Engineer: The target is the phosphocarrier protein NPr from Shewanella violacea, and the binder is an antibody Fv.

Target sequence: MTKLERQVTICNKLGLHARAATKLAILASEFDAEITIVQGEKKASAASVLGLLMLETGMGKTITLLGKGQDADAALDAICALVDAKFDEAS

Starting Fv: VH: QVQLQQSGPRLVRPSQTLSLTCAISGDSISKFLSIWSWIRQSPSRGLEWLGRTLYDGSWNNDYAVSVKSRITVNPDTSRNQFTLQLNSVTPEDTALYYCARLVLEGPSWFIDYWGQGTLVTVSS VL: QSALTQPASVSGSPGQSITISCTGTSSDVRLIRLVTWYQQHPDKAPKVLLYYKGKRASGVSSRFSGSKSGNTASLTISGLQAEDQADYHCSSGTIDEPTVFGGGTKLTVL

This is the structural model for those sequences.
Amino acid sequence: MTKLERQVTICNKLGLHARAATKLAILASEFDAEITIVQGEKKASAASVLGLLMLETGMGKTITLLGKGQDADAALDAICALVDAKFDEAS
Amino acid sequence: QVQLQQSGPRLVRPSQTLSLTCAISGDSISKFLSIWSWIRQSPSRGLEWLGRTLYDGSWNNDYAVSVKSRITVNPDTSRNQFTLQLNSVTPEDTALYYCARLVLEGPSWFIDYWGQGTLVTVSS
Amino acid sequence: QSALTQPASVSGSPGQSITISCTGTSSDVRLIRLVTWYQQHPDKAPKVLLYYKGKRASGVSSRFSGSKSGNTASLTISGLQAEDQADYHCSSGTIDEPTVFGGGTKLTVL
Repeated sequence: MTKLERQVTICNKLGLHARAATKLAILASEFDAEITIVQGEKKASAASVLGLLMLETGMGKTITLLGKGQDADAALDAICALVDAKFDEAS
Repeated sequence: QVQLQQSGPRLVRPSQTLSLTCAISGDSISKFLSIWSWIRQSPSRGLEWLGRTLYDGSWNNDYAVSVKSRITVNPDTSRNQFTLQLNSVTPEDTALYYCARLVLEGPSWFIDYWGQGTLVTVSS
Repeated sequence: QSALTQPASVSGSPGQSITISCTGTSSDVRLIRLVTWYQQHPDKAPKVLLYYKGKRASGVSSRFSGSKSGNTASLTISGLQAEDQADYHCSSGTIDEPTVFGGGTKLTVL
């Protein structure tokens, strides 16, 4: 079973706050893929705003993205690009 | 069983402040990621979301552009309730007002509990 | 003006299927993907029918279903019954963006 995995570091000042989590969840929901976000011992579905906020992920934290499904590779690329773009925030 | 019980005046004069209260039973207003809103309904505008307060460790408010300059939504944790204050009302603020609880599901939310509604008339 | 447009009224006879549309005024189809449907009988608060991914709320008949195509979400009521006579509202929103409601649709059962 081939696992799809990425690591990305949160680089926007506010981290995975409500706006960022919402953008991430909307993006993840656009793909035929199940993406799980892991930080330390916590994990959440990338499509769940509630789950993402419960991770309490701040600037400088590295998260692991685990993907499965038909679009998993494209979903992981898109999510990493969103994170690298600071969730479209100025800082 | 969650219930939202509204109270407040039914008649308000133009230029005054409309104040309504929503008391919550069966849930805590300060439960993490709880979302509490005010919505109004009129024949001319239909349903109109006015604003919300959100608890995520601190209180965060968001308001509709149409009322943003005049509205405040205040949580009151000691009484397990939240309030609407709408300043400088005009007859166009005449409407049936609802409080509501919002539930997150995936990337979005919906209203799962509504208050009973309070018809507020703004008239001189 | 609302970002979501609904027909003002629709009608149907008992036993028929009817469809109520909710169309976004923007080319951004994300608003339509996240539509929630509410039913409102006279003198009552609205209640949720369908939410995220077309899930039916507890106690909602399987006669109610949702679909999406392009910039339009649709609520379909099959096997129309007298008690379905009500107002129907579409709504969309996220925790980060303002909630919008469509103008509402009055369904008359003939």

Where does the Fv sit?

Analyst: On a mostly helical face. VH covers the target's hydrophobic V49, L50, L53 and M54, while VL lies along the stretch from A18 to E30. Numbering is sequential along each chain, and residues without VH or VL are the target's. All structures and mutation effects here are computed predictions, not measurements.

Engineer: Is VL Y52→Q/I95→S/D96→W favourable for binding?

Analyst: No, it is predicted to be strongly unfavourable. In CDR-L3, VL I95 originally meets A18 and VL D96 lies against R19 and T22, while VL Y52 grazes S29. The variant has no reliable placement, and no single mutation can be blamed.

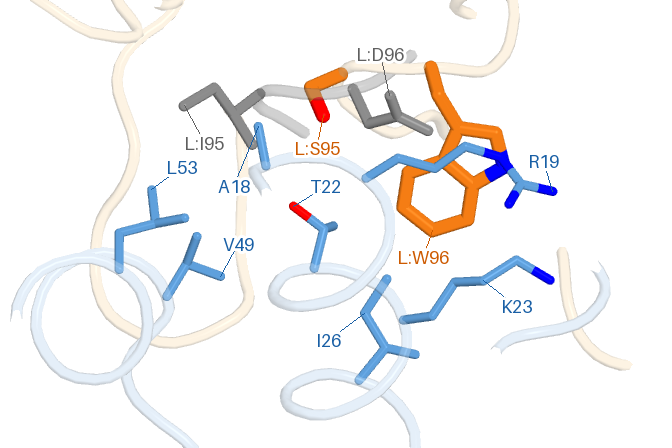
VL D96→W and I95→S near A18, R19 and T22, with old side chains gray, new ones orange and target residues blue. Only one of the repeated predictions is pictured each time, with dashes for its possible hydrogen bonds; the text follows the consensus of the predictions, so the two can differ.

Engineer: How does VL I95→T stack up against the incumbent, still the starting design?

Analyst: Far behind in predicted binding, with no dependable pose. Threonine is smaller and more polar than isoleucine, which suggests that the spot beside A18 needs more nonpolar surface.

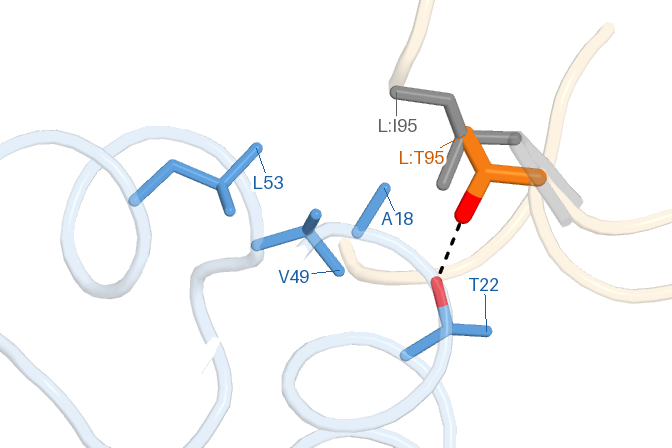
VL I95→T with A18, T22, V49 and L53.

Engineer: What does VL D96→W alone do to affinity?

Analyst: It sharply lowers predicted affinity. Aspartate fits against R19 and T22, whereas tryptophan leaves the pose unresolved. The indole may be too bulky there.

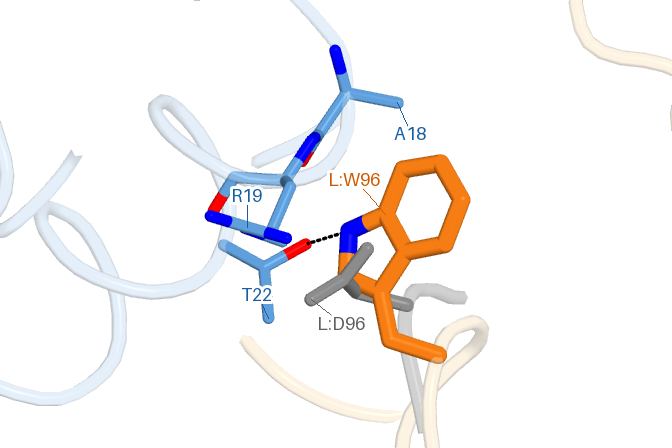
VL D96→W with A18, R19 and T22.

Engineer: Is VH L33→W a favourable change?

Analyst: It is predicted to be neutral, so the incumbent stays. Either side chain at this CDR-H1 position rests on L50 and L53, so that hydrophobic patch seems to accept a larger ring without rewarding it. VL Y52 gains a hydrogen bond to S29, with no net benefit.

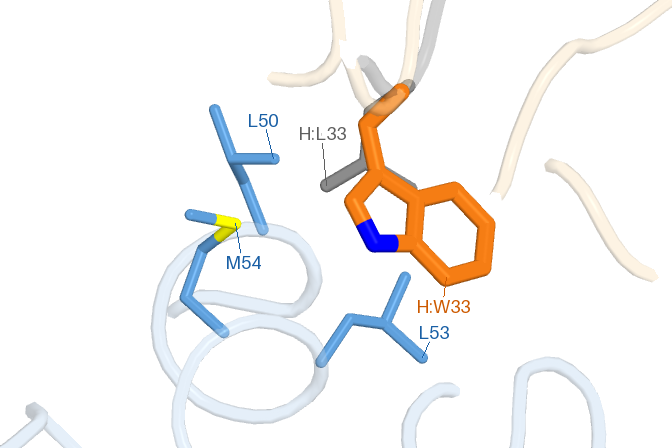
VH L33→W with L50, L53 and M54.

Engineer: How does VH L33→I with VL Y52→N/D96→Q compare?

Analyst: Behind the incumbent in the prediction. The old residues touch L50 and L53, S29, and R19 and T22 respectively. The new pose is too uncertain to show which change matters.

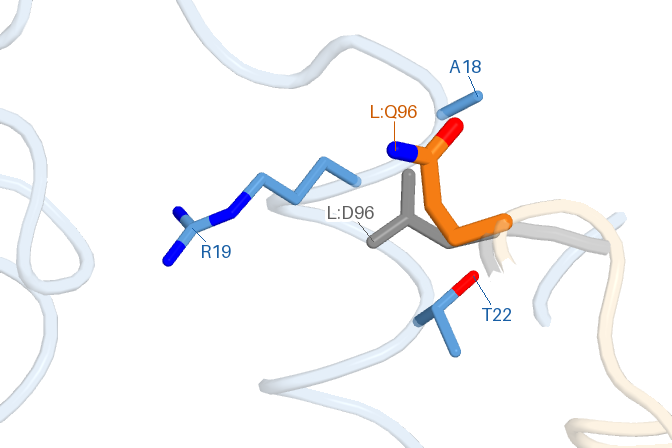
VL D96→Q with A18, R19 and T22.

Engineer: What does VH L104→Y with VL Y52→E/I95→Y do to affinity?

Analyst: Predicted affinity holds steady, and the incumbent stays. In a shifted pose, VH Y104 in CDR-H3 still covers V49 and L50, and VL E52 leaves S29. VL Y95 trades A18 for K23 and a backbone hydrogen bond with R19. Gains and losses may cancel.

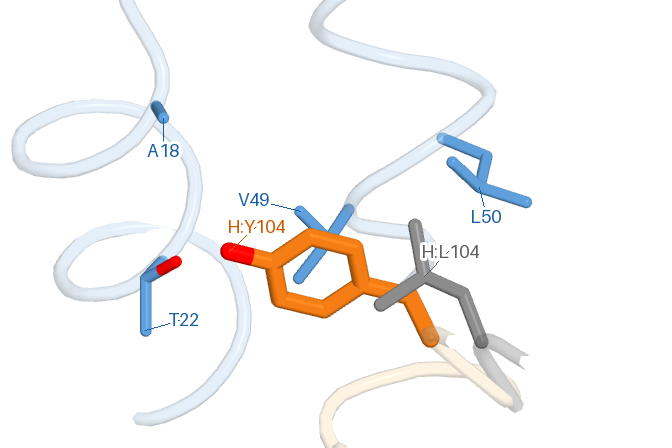
VH L104→Y with A18, T22, V49 and L50.

Engineer: Is VH W109→F with VL G54→N/I95→L favourable?

Analyst: Yes, it is predicted to be favourable, and all three mutations enter the incumbent. VL L95 brushes A18, T22 and V49 where isoleucine leaned on A18, and VL D96 gains a salt bridge with K23. Neither of the other positions has a lasting target contact, before or after. The new charge pair may help, but this round cannot assign credit.

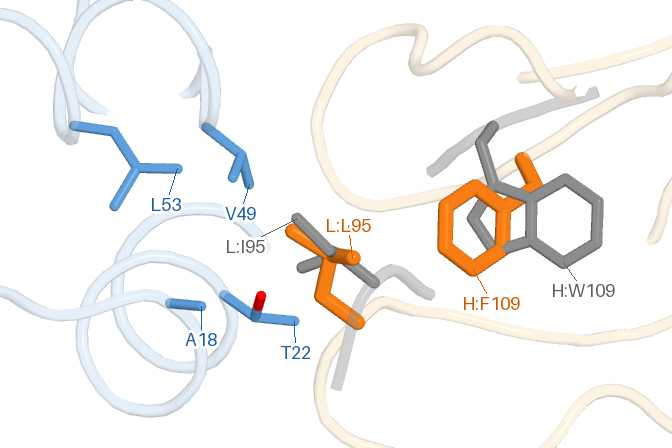
VL I95→L and VH W109→F with A18, T22, V49 and L53.

Engineer: How does VH G106→L with VL Y52→Q/D96→W stack up against that incumbent?

Analyst: Far behind in predicted binding, without a trustworthy pose. Tryptophan cannot keep the salt bridges from VL D96 to R19 and K23. VL Y52 had rested on S29, and a side chain at VH G106 might crowd A47 and V49, though these effects cannot be separated.

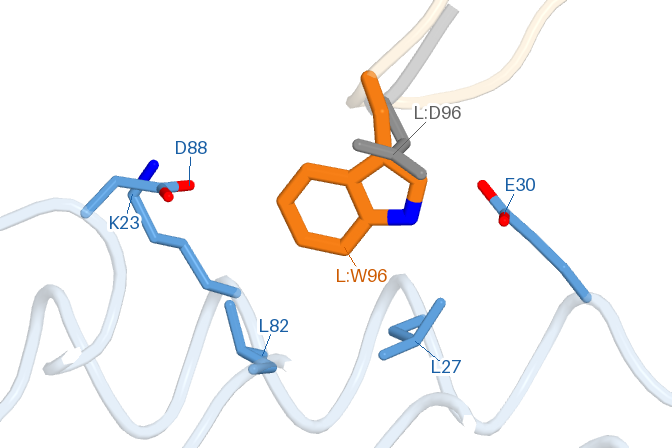
VL D96→W, with the old binder laid onto the new pose, near K23, L27, E30, L82 and D88.

Engineer: What does VH S30→T/S108→T/F110→Y do to affinity?

Analyst: It greatly raises predicted affinity, and all three are carried forward. None of these CDR-H1 and CDR-H3 positions steadily touches the target in either form. VL R33 gains a hydrogen bond to S29, but the contacts hardly explain so large a gain. Better support for the loops is one possibility.

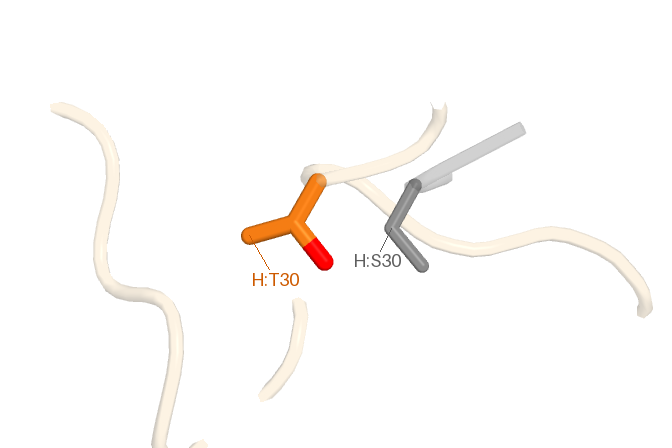
VH S30→T, with no target residue close enough to draw.

Engineer: Is VH S58→G with VL V35→I/L95→I favourable?

Analyst: No, the prediction is strongly unfavourable. VL I95 returns to A18 in place of leucine's light, wider contacts, and the other two positions stay off the target. VH F32 loses M54, VH L33 loses L53 and M54, and VL R30 approaches the like-charged R19. Lost hydrophobic cover and repulsion could both contribute.

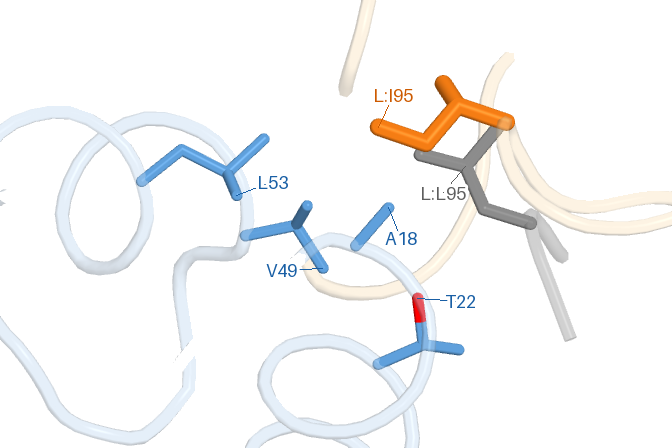
VL L95→I with A18, T22, V49 and L53.

Engineer: Where does VH I35→V/S58→G with VL E97→V stand against the incumbent?

Analyst: Far behind in modelled binding. These positions make no regular target contact before or after, yet VH L33 loses M54, VH L104 loses L50, and VL R33 moves its hydrogen bond from S29 to the E30 backbone. The effect looks indirect. This round and the previous one share VH S58→G in CDR-H2, but neither isolates it.

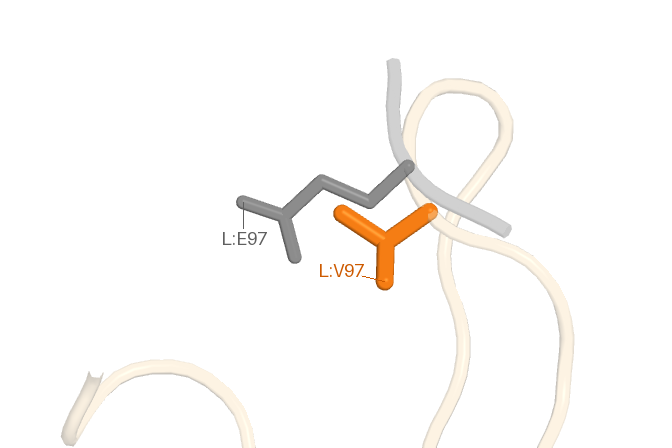
VL E97→V, with no target residue near enough to show.

Engineer: What does VH L33→I/L104→F with VL T94→R do to affinity?

Analyst: It lowers predicted affinity. Both VH positions keep their hydrophobic partners, while VL R94 keeps I26 but loses T22. The salt bridges from VL R33 to E30 and VL D96 to R19 disappear. A long, positive side chain may disturb that charged area, though the VH mutations could also matter.

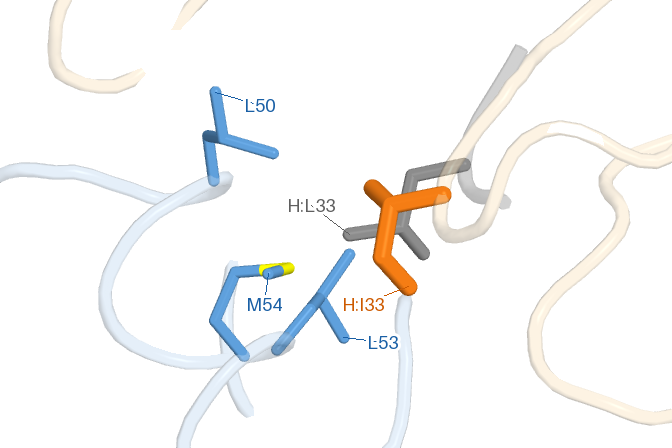
VH L33→I with L50, L53 and M54.

Engineer: Is VL D96→L favourable?

Analyst: Neither favourable nor harmful in the prediction, so aspartate stays. Leucine gives up the salt bridges to R19 and K23 but lies against both residues and T22. Contact with their carbon chains plausibly makes up for the lost charge pairing.

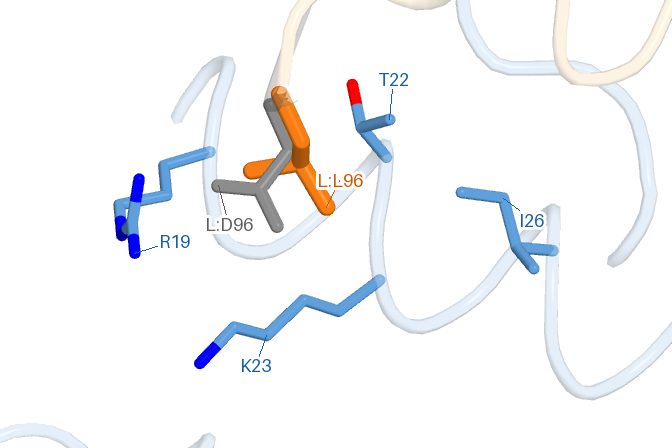
VL D96→L with R19, T22, K23 and I26.

Engineer: How does VL T94→S stack up?

Analyst: Ahead in predicted binding, and it becomes the incumbent. Threonine presses on T22 and I26, whereas serine only skims them, and VL L34 now reaches I26. Removing a methyl group may let the neighbouring loop settle against the helix.

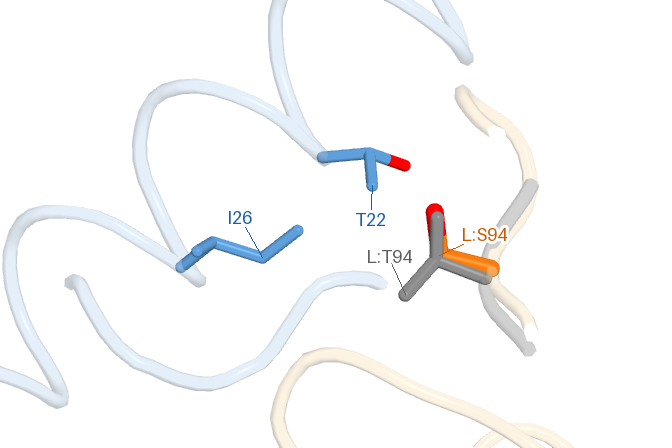
VL T94→S with T22 and I26.

Engineer: What does VL R30→W do to affinity?

Analyst: It lowers the expected affinity. This CDR-L1 arginine lies against I26, which tryptophan only grazes, so the rigid ring may fit less well than a flexible chain. VH D62 gains a salt bridge and VL D96 a backbone hydrogen bond, both with R19, but apparently they do not compensate.

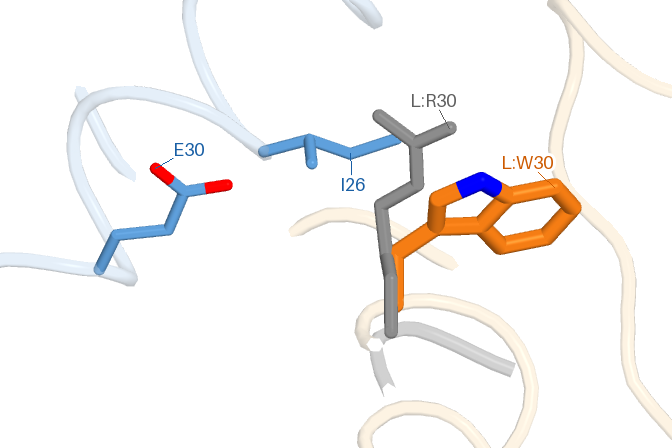
VL R30→W with I26 and E30.

Engineer: Is VH F32→N/L33→Y/L104→V favourable?

Analyst: No, it is computed to be unfavourable. VH N32 loses phenylalanine's contacts with M54 and E56, and VH Y33 keeps L50 and L53 but drops M54. VH V104 still meets V49 and L50. Uncovering M54 is a plausible cost, as is the lost salt bridge from VL R33 to E30.

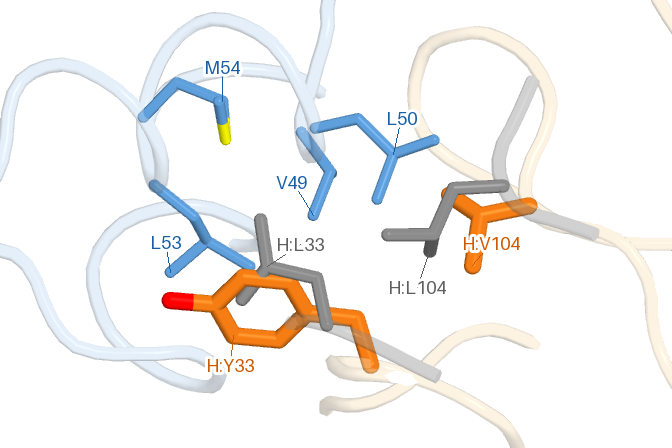
VH L33→Y and L104→V with V49, L50, L53 and M54.

Engineer: How does VH P107→L with VL L95→V/D96→L compare with the incumbent?

Analyst: Far behind in the prediction, with no settled placement. VH P107 had nestled against A25 and I26, and VL L95 against A18. Since VL D96→L was neutral alone in an earlier design, suspicion falls on losing proline's rigidity, shortening VL L95, or the combination.

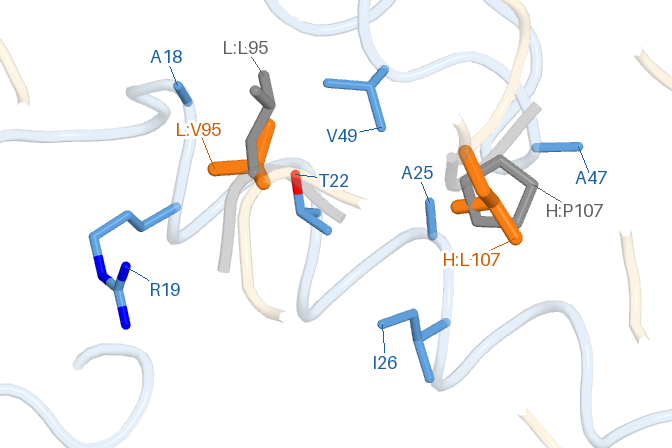
VH P107→L and VL L95→V with A18, T22, A25, I26 and V49.

Engineer: What does VH L104→F/P107→W with VL S94→N do to affinity?

Analyst: It lowers predicted affinity a great deal. VH W107 adds S29 to proline's A25 and I26, and VL N94 leans on T22. However, VH F104 loses L50, VH F32 and VH L33 both leave M54, and VH R52 nears the like-charged R19. The larger side chains together may push the interface out of register.

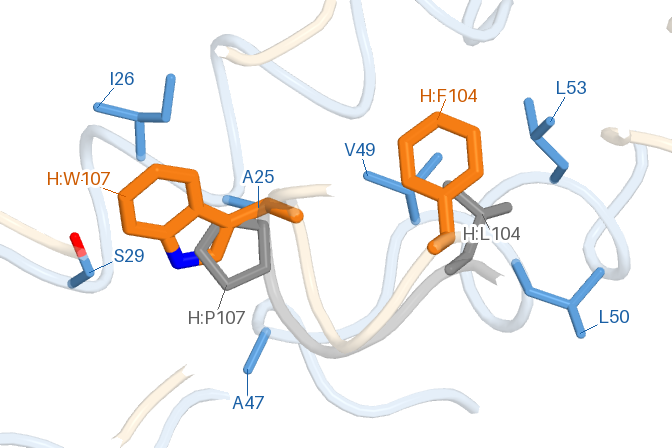
VH P107→W and L104→F with A25, I26, S29, V49 and L50.

Engineer: Which design is best overall?

Analyst: The one carrying VH S30→T/S108→T/W109→F/F110→Y and VL G54→N/T94→S/I95→L. It is predicted to bind far better than the start, with a confidently modelled interface.

Its sequence: VH: QVQLQQSGPRLVRPSQTLSLTCAISGDSITKFLSIWSWIRQSPSRGLEWLGRTLYDGSWNNDYAVSVKSRITVNPDTSRNQFTLQLNSVTPEDTALYYCARLVLEGPTFYIDYWGQGTLVTVSS VL: QSALTQPASVSGSPGQSITISCTGTSSDVRLIRLVTWYQQHPDKAPKVLLYYKNKRASGVSSRFSGSKSGNTASLTISGLQAEDQADYHCSSGSLDEPTVFGGGTKLTVL

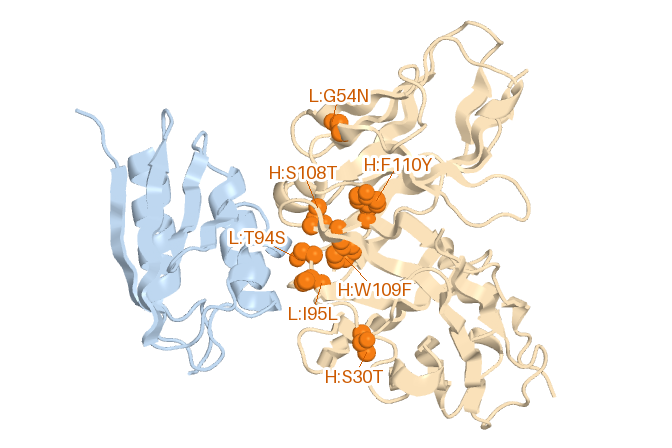
The whole final complex, with the target pale blue, the binder pale orange and side chains that differ from the start as orange spheres.

Engineer: What does this target want from a binder?

Analyst: The predictions favour hydrophobic cover over V49, L50, L53 and M54, supplied by VH F32, L33 and L104. Several weaker designs lose contact with M54. They also favour keeping VH G106, whose backbone hydrogen-bonds to that of V49, and the compact VH P107 against A25 and I26, although those two change only alongside other mutations.

Along the helix, the preferred arrangement has VL R30 and VL L34 against I26, VL R33 pairing with S29 and E30, a small serine at VL 94 and a leucine at VL 95 beside A18. VL 96 accepts either aspartate, for salt bridges with R19 and K23, or leucine, for nonpolar contact.

The single mutations argue against threonine at VL 95 and tryptophan at VL 96 or VL 30. Positions off the interface deserve care too, since groups of changes there produce both a large predicted gain and a large predicted loss.